The target is a bacterial DUF488 domain-containing protein.

Target sequence: MPDRPRVRIRRVYGAPLPDPLEKRVLVDRVWPRGMPKERLALDGWAREVAPSDELRRWFDHDPKRWSEFQRRYREELSGKRLELKKLAQLARGGTLVLLYGARDEERNQAVVLRDVLEEAV

Starting binder: SLAERLKNMSLDEQAEFYLIVMENIAKYQNTDRKKAEFLFDILGLIYDENDDEQVDYFEEKYEEYLKARQ

Predicted starting complex, target first:
């Protein structure tokens, strides 16, 4: 029997207002430009699990670098087990929504983080 | 598409479009959920098609507009 997804990702621009059953966590290192705090209605800001500035700048959302970005970002996350456990616990009993600002909805840190969190469940 | 229209606008045309979007955000963000979602989606497209310096210019023009209305 397939499990329901407990972790979702959603771009901040155009995101609907929060569902009471969702826990919303921003996973960008910096605040998304032009977004009022009330509009995001975050349950948390997990800057500590966002990619390092060095890795983010190197990646620059280049599709040719996506595979290596995933490898390097997973390496960064390997040192953040406590933070990942806290996020995984938010996924229990409901839906965790990882919010991101990036233009590329298919190749960003939230995609990798969702995969990592689903592996930990 | 709106993205194609933005690409065909001059910088000053985009600045005026930005002003319209921001005025509507101010008007609807707390009173019309679906309009707010649409407006912030449009805001994201403006950011997608412009770099930070261009967006800084838009913000400066909007700020000037707001001061002129007072």
């Amino acid at each position: 029997m397939p499990d329901r997804p407990r972790v979702r990702i959603r771009r901040v621009y155009g995101a609907p207002l929060p569902d009471p059953l969702e826990k919303r966590v921003l996973v960008d290192r910096v605040w998304p430009r032009g977004m009022p705090k009330e509009r995001l209605a975050l349950d948390g800001w997990a800057r500590e699990v966002a990619p390092s500035d060095e890795l983010r700048r190197w990646f620059d959302h280049d599709p040719k670098r996506w595979s290596e970005f995933q490898r390097r970002y997973r390496e960064e996350l390997s040192g953040k087990r406590l933070e990942l456990k806290k996020l995984a616990q938010l996924a229990r009993g409901g839906t965790l929504v990882l919010l991101y600002g990036a233009r590329d909805e298919e190749r960003n840190q939230a995609v990798v983080l969702r995969d990592v969190l689903e592996e930990a469940v | 598409s709106l993205a194609e229209r933005l690409k065909n606008m001059s910088l000053d045309e985009q600045a005026e479009f930005y002003l319209i979007v921001m005025e509507n955000i101010a008007k609807y963000q707390n009173t019309d959920r679906k309009k707010a979602e649409f407006l912030f989606d449009i805001l994201g497209l403006i950011y997608d098609e412009n770099d930070d310096e261009q967006v800084d210019y838009f913000e400066e023009k909007y700020e000037e507009y707001l001061k002129a209305r007072q």

All structures and binding effects here are model predictions, and experiments might show otherwise.

## Round 1: D48P

Asp48, in the binder's third helix, forms a salt bridge with target Arg11 and lies against target Arg103, with a backbone hydrogen bond to it. With proline here, predicted binding is far weaker. No reliable bound structure emerges, probably because proline both removes the charge and strains the helix.

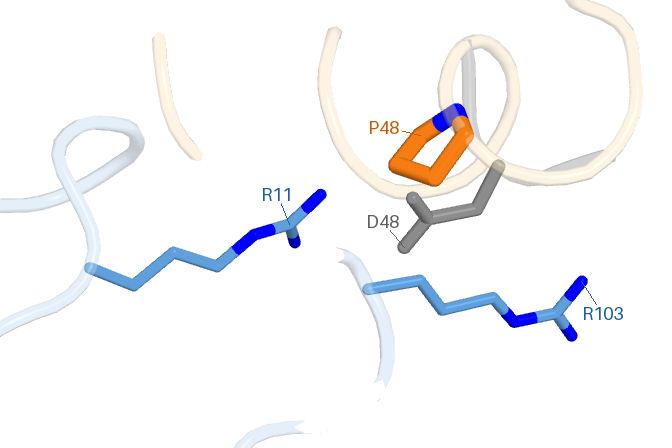
D48P overlaid on the earlier pose near target Arg11 and Arg103, with the old side chain gray, the new one orange and target residues blue. These views use one predicted model apiece and draw its polar contacts as dashes; a bond that most other predictions lack is treated as absent in the text.

## Round 2: A36V

Ala36, in the same helix, only grazes target Arg39. The valine variant ranks far worse and cannot be placed on the target with confidence. So slight a contact explains little, though a branched side chain may crowd the site or destabilize the helix.

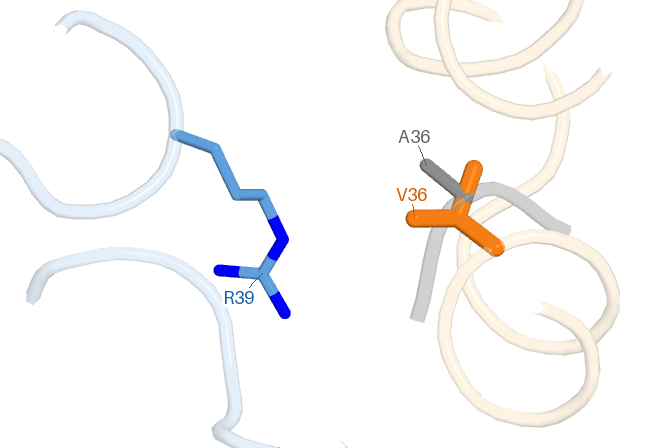
A36V beside target Arg39.

## Round 3: D52N

Asp52, in binder helix 4, makes a salt bridge with target Arg33. Asparagine leaves predicted binding about the same, so the starting design remains the baseline. The amide hydrogen-bonds to Arg33, suggesting that a neutral polar contact can stand in for this charge pair.

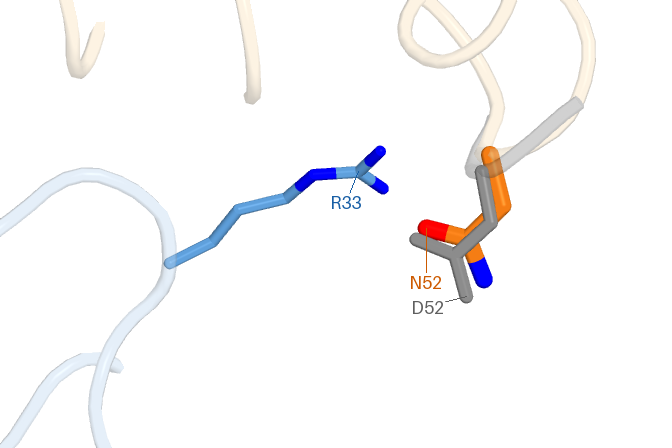
D52N beside target Arg33.

## Round 4: V55D

Val55, also in helix 4, rests against target Arg33. The predicted effect of aspartate is strongly negative, and the binding mode becomes uncertain. Although an acid could pair with arginine, it may be repelled by the binder's nearby Asp52, Asp56 and Glu59.

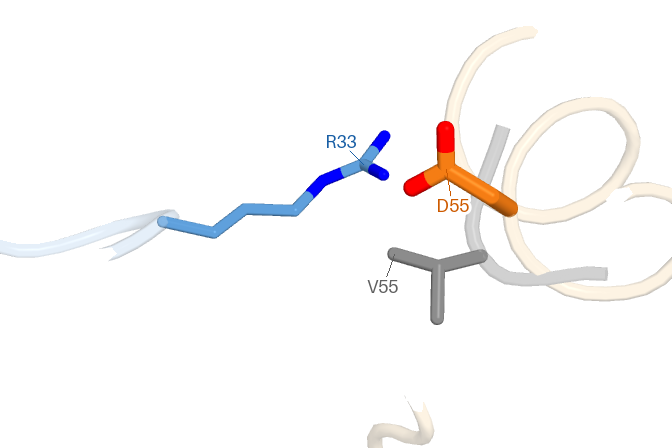
V55D overlaid on the earlier pose near target Arg33.

## Round 5: E59W

Binder Glu59 supplies another salt bridge from helix 4 to target Arg33. The tryptophan variant is expected to be a much weaker binder. It has no dependable docked position, plausibly because a bulky neutral ring cannot replace the charge pair.

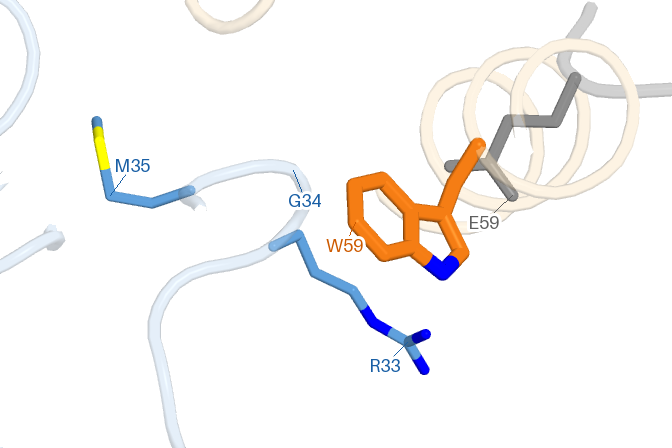
E59W with target Arg33, Gly34 and Met35.

## Round 6: V55A

Binder Val55, which lies against target Arg33, is now shortened to alanine. Predicted binding is stronger, and V55A enters the baseline. Alanine still touches Arg33, while binder Leu43 gains contact with target Gly34 and binder Asp41 leaves target Gly14. The smaller side chain may let the helices settle more comfortably.

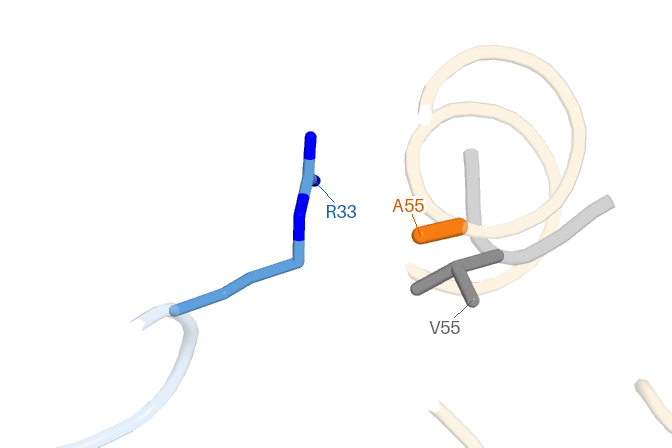
V55A beside target Arg33.

## Round 7: L43Q

Leu43, in binder helix 3, now sits against target Gly34. Substituting glutamine is expected to reduce affinity. The amide hydrogen-bonds to the Gly34 backbone, but this apparently does not repay the cost of replacing nonpolar packing with a group that must shed water.

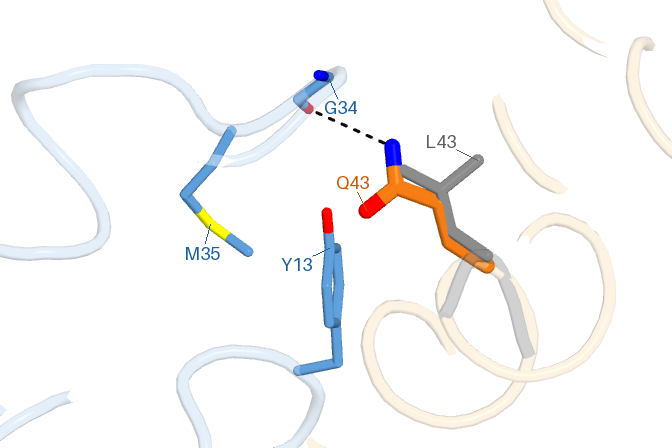
L43Q with target Tyr13, Gly34 and Met35.

## Round 8: E37W

Glu37, in binder helix 3, contacts Pro16 in a target loop. With tryptophan, the design ranks far worse. No convincing complex is predicted, and the large ring may simply not fit against this loop.

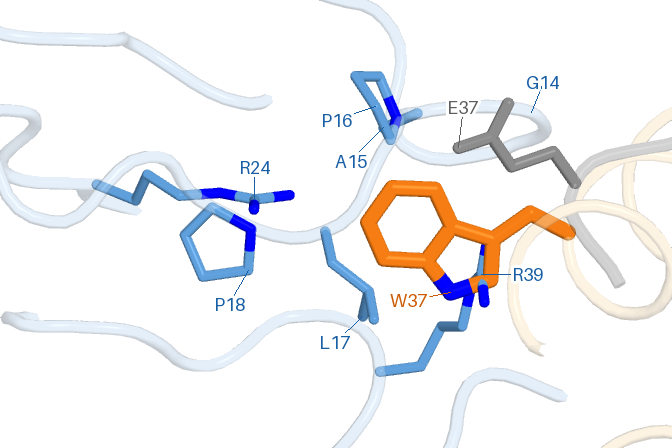
E37W overlaid on the earlier pose near target Gly14 to Pro18, Arg24 and Arg39.

## Round 9: D52Y

Tyrosine replaces binder Asp52, a salt-bridge partner of target Arg33. The predicted effect is negative. The ring makes only glancing contact with Arg33. Taken with D52N, this suggests that the position needs a short polar group that engages the arginine, charged or not.

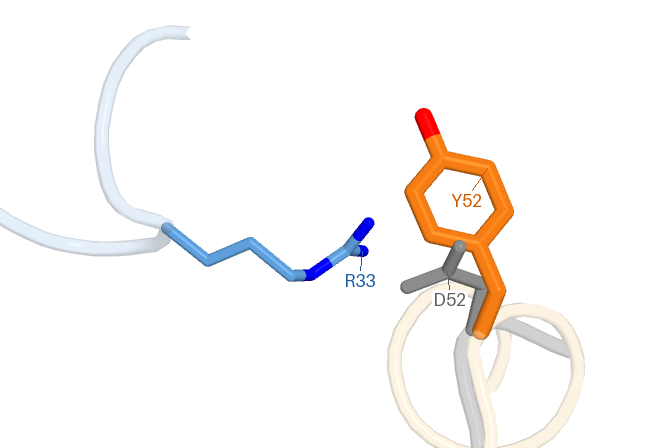
D52Y beside target Arg33.

## Round 10: F40T

Phe40, in binder helix 3, presses against target Met35, Pro36 and Arg39. Threonine is expected to enhance affinity, and F40T joins V55A in the baseline.

Thr40 gives up Pro36 but keeps Met35 and Arg39, and it hydrogen-bonds to the backbone of target Gly14. Binder Glu37 also reaches target Gly14 and Ala15, and binder Met22 meets target Gly34. A small hydroxyl-bearing residue probably lets the surfaces draw closer while satisfying an exposed backbone group.

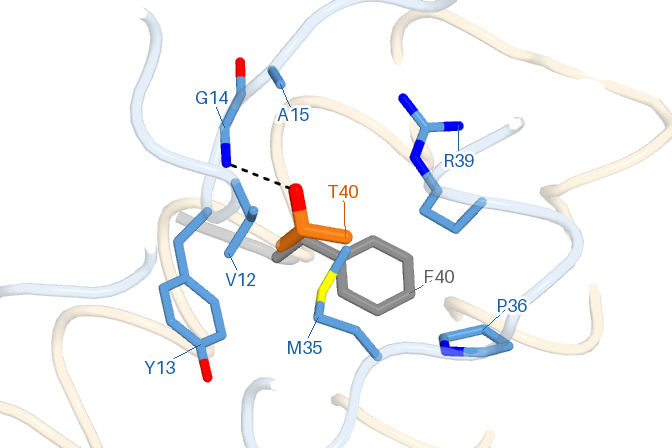
F40T with target Gly14, Met35, Pro36 and Arg39.

## Round 11: G44L

Gly44, in binder helix 3, lightly brushes target Arg11 and Tyr13. Leucine makes predicted binding far weaker. It contacts target Tyr13, Gly34 and Met35, but the binder shifts. New contacts include a salt bridge from binder Asp41 to target Arg39, while binder Met22, Arg33 and Glu37 lose target Gly34, Leu17 and Gly14, respectively. Glycine likely permits a close approach that leucine blocks.

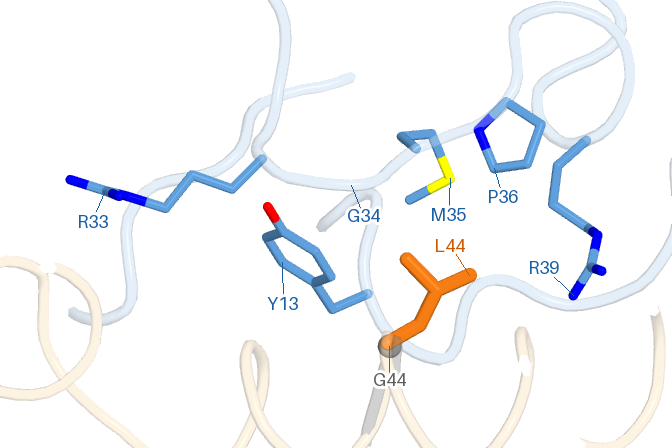
G44L with the old binder overlaid on the new pose, near target Tyr13, Gly34 and Met35.

## Round 12: D41Y

Asp41, in binder helix 3, lies against target Gly14 in the current baseline. The tyrosine variant ranks better, and D41Y is carried forward. Tyr41 only skims target Tyr13 and Gly14, so the contacts do not explain the gain. Removing a charge from beside the loop backbone may help.

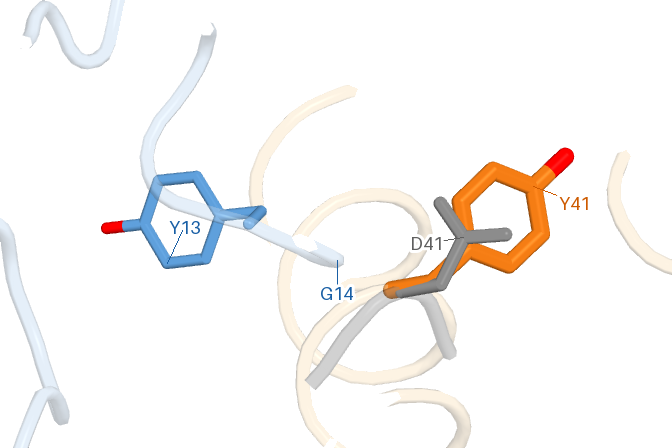
D41Y with target Tyr13 and Gly14.

## Round 13: E37V

Binder Glu37 now touches target Gly14, Ala15 and Pro16. The predicted effect of valine is neutral, and the baseline stands. Val37 keeps Gly14 and trades the other two for target Leu17, which suggests that the acid is dispensable and a compact nonpolar residue fits.

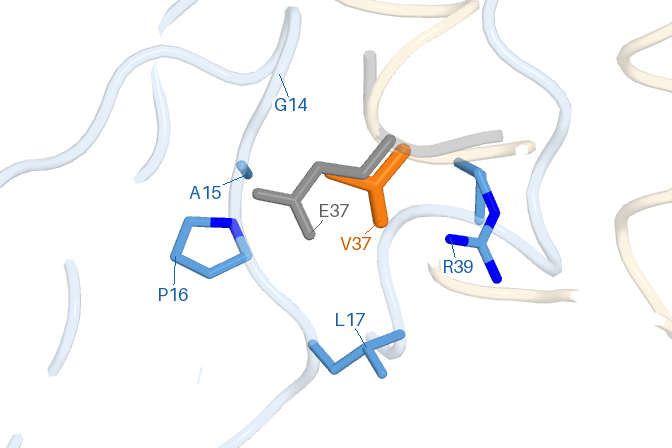
E37V with target Gly14 to Leu17 and Arg39.

## Round 14: E37P

Proline takes the place of the same Glu37, along target Gly14 to Pro16. This variant is expected to be a stronger binder and becomes the baseline.

Pro37 nestles against target Ala15 and Leu17. Binder Asn30 gains contact with target Pro18 and hydrogen bonds to target Arg39 and the Glu38 backbone, while binder Gln29 and Ala55 lose target Arg39 and Arg33, respectively. Proline is often tolerated near the start of a helix, as here, and its rigidity may help position the preceding loop.

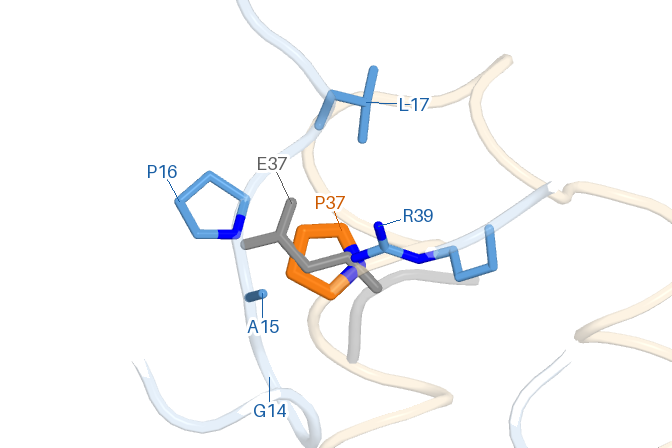
E37P with target Gly14 to Leu17 and Arg39.

## Round 15: N30S

Asn30, in that binder loop, touches target Pro18 and Arg39, hydrogen-bonding to the Arg39 side chain and the backbone of Glu38 and Arg39. With serine, predicted binding is weaker. Ser30 merely grazes target Leu17, and binder Pro37 loses that residue, although binder Gln29 regains Arg39. Serine is probably too short to reproduce the amide's hydrogen bonds.

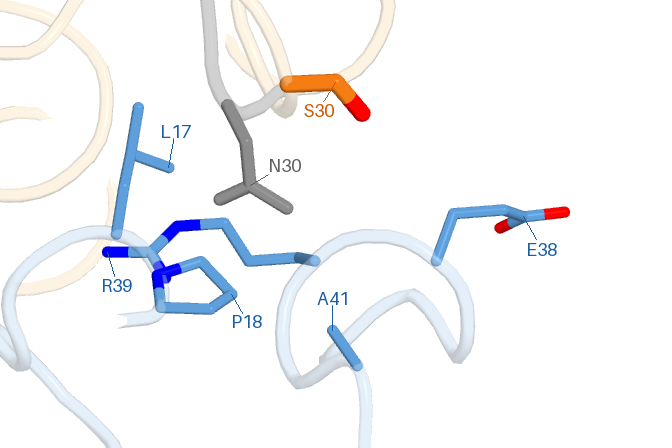
N30S with target Leu17, Pro18, Glu38 and Arg39.

## Round 16: I25W

Ile25, in binder helix 2, rests on target Pro36. The tryptophan substitution ranks worse. The ring spreads over target Met35, Pro36 and Arg39, and binder Gln29 and Ala55 recover their earlier contacts. However, binder Met22 loses target Gly34, and binder Asn30 loses target Pro18 and its bond to the Glu38 backbone. The added bulk seems to displace more useful interactions than it creates.

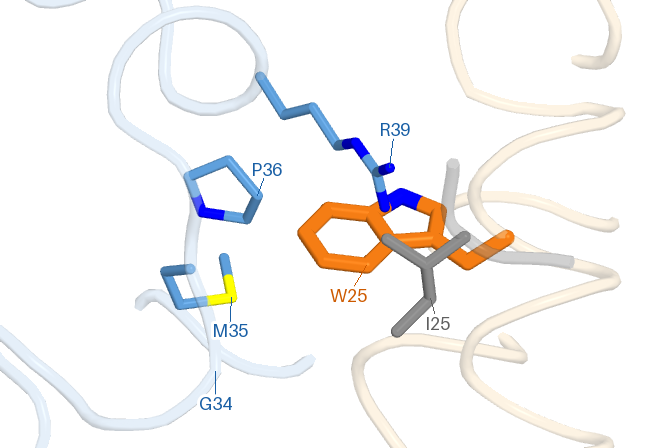
I25W with target Gly34, Met35, Pro36 and Arg39.

## Round 17: T40S

Binder Thr40 hydrogen-bonds to the target's Gly14 backbone and touches Met35 and Arg39. Predicted binding is essentially unchanged with serine, so threonine stays. Ser40 keeps the hydrogen bond and Met35, and touches target Tyr13 instead of Arg39. Small size and the hydroxyl appear to matter more than threonine's methyl group.

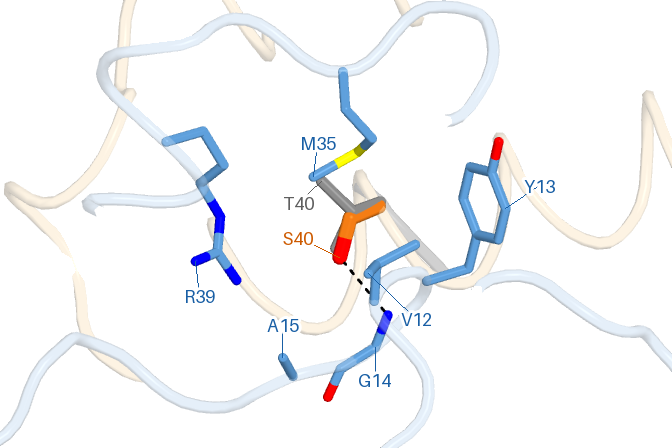
T40S with target Tyr13, Gly14, Met35 and Arg39.

## What the predictions favor

The best design carries E37P+F40T+D41Y+V55A. It ranks far better than the starting binder, and its interface is predicted with confidence.

Final binder: SLAERLKNMSLDEQAEFYLIVMENIAKYQNTDRKKAPFLTYILGLIYDENDDEQADYFEEKYEEYLKARQ

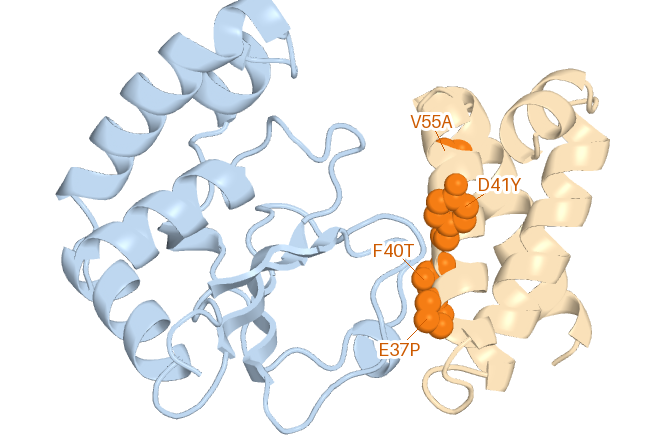
The final complex, with the target pale blue, the binder pale orange and the side chains of E37P+F40T+D41Y+V55A as orange spheres.

The predictions favor acidic side chains facing the target's Arg11, Arg103 and Arg33. Binder Asp48 pairs with Arg11 and Glu49 with Arg103, while Asp52, Asp56 and Glu59 surround Arg33. An amide serves about as well at position 52.

Along the target's loops, the preference is for compact binder residues: proline at 37, a small hydroxyl-bearing residue at 40 to bond with the Gly14 backbone, glycine at 44, and alanine at 36 and 55. Binder Asn30 supplies hydrogen bonds to target Glu38 and Arg39, while binder Met22, Ile25, Leu43 and Tyr47 provide largely nonpolar packing around target Tyr13 and Arg33 to Pro36. Tyrosine is preferred to aspartate at 41, for unclear reasons.

The predictions argue against large rings at binder positions 25, 37, 52 and 59, and against added bulk at 36 and 44. They also disfavor serine at 30, glutamine at 43, proline at 48 and another acid at 55. On this surface, a side chain that preserves its neighbors' contacts tends to fare better than a larger one that makes more of its own.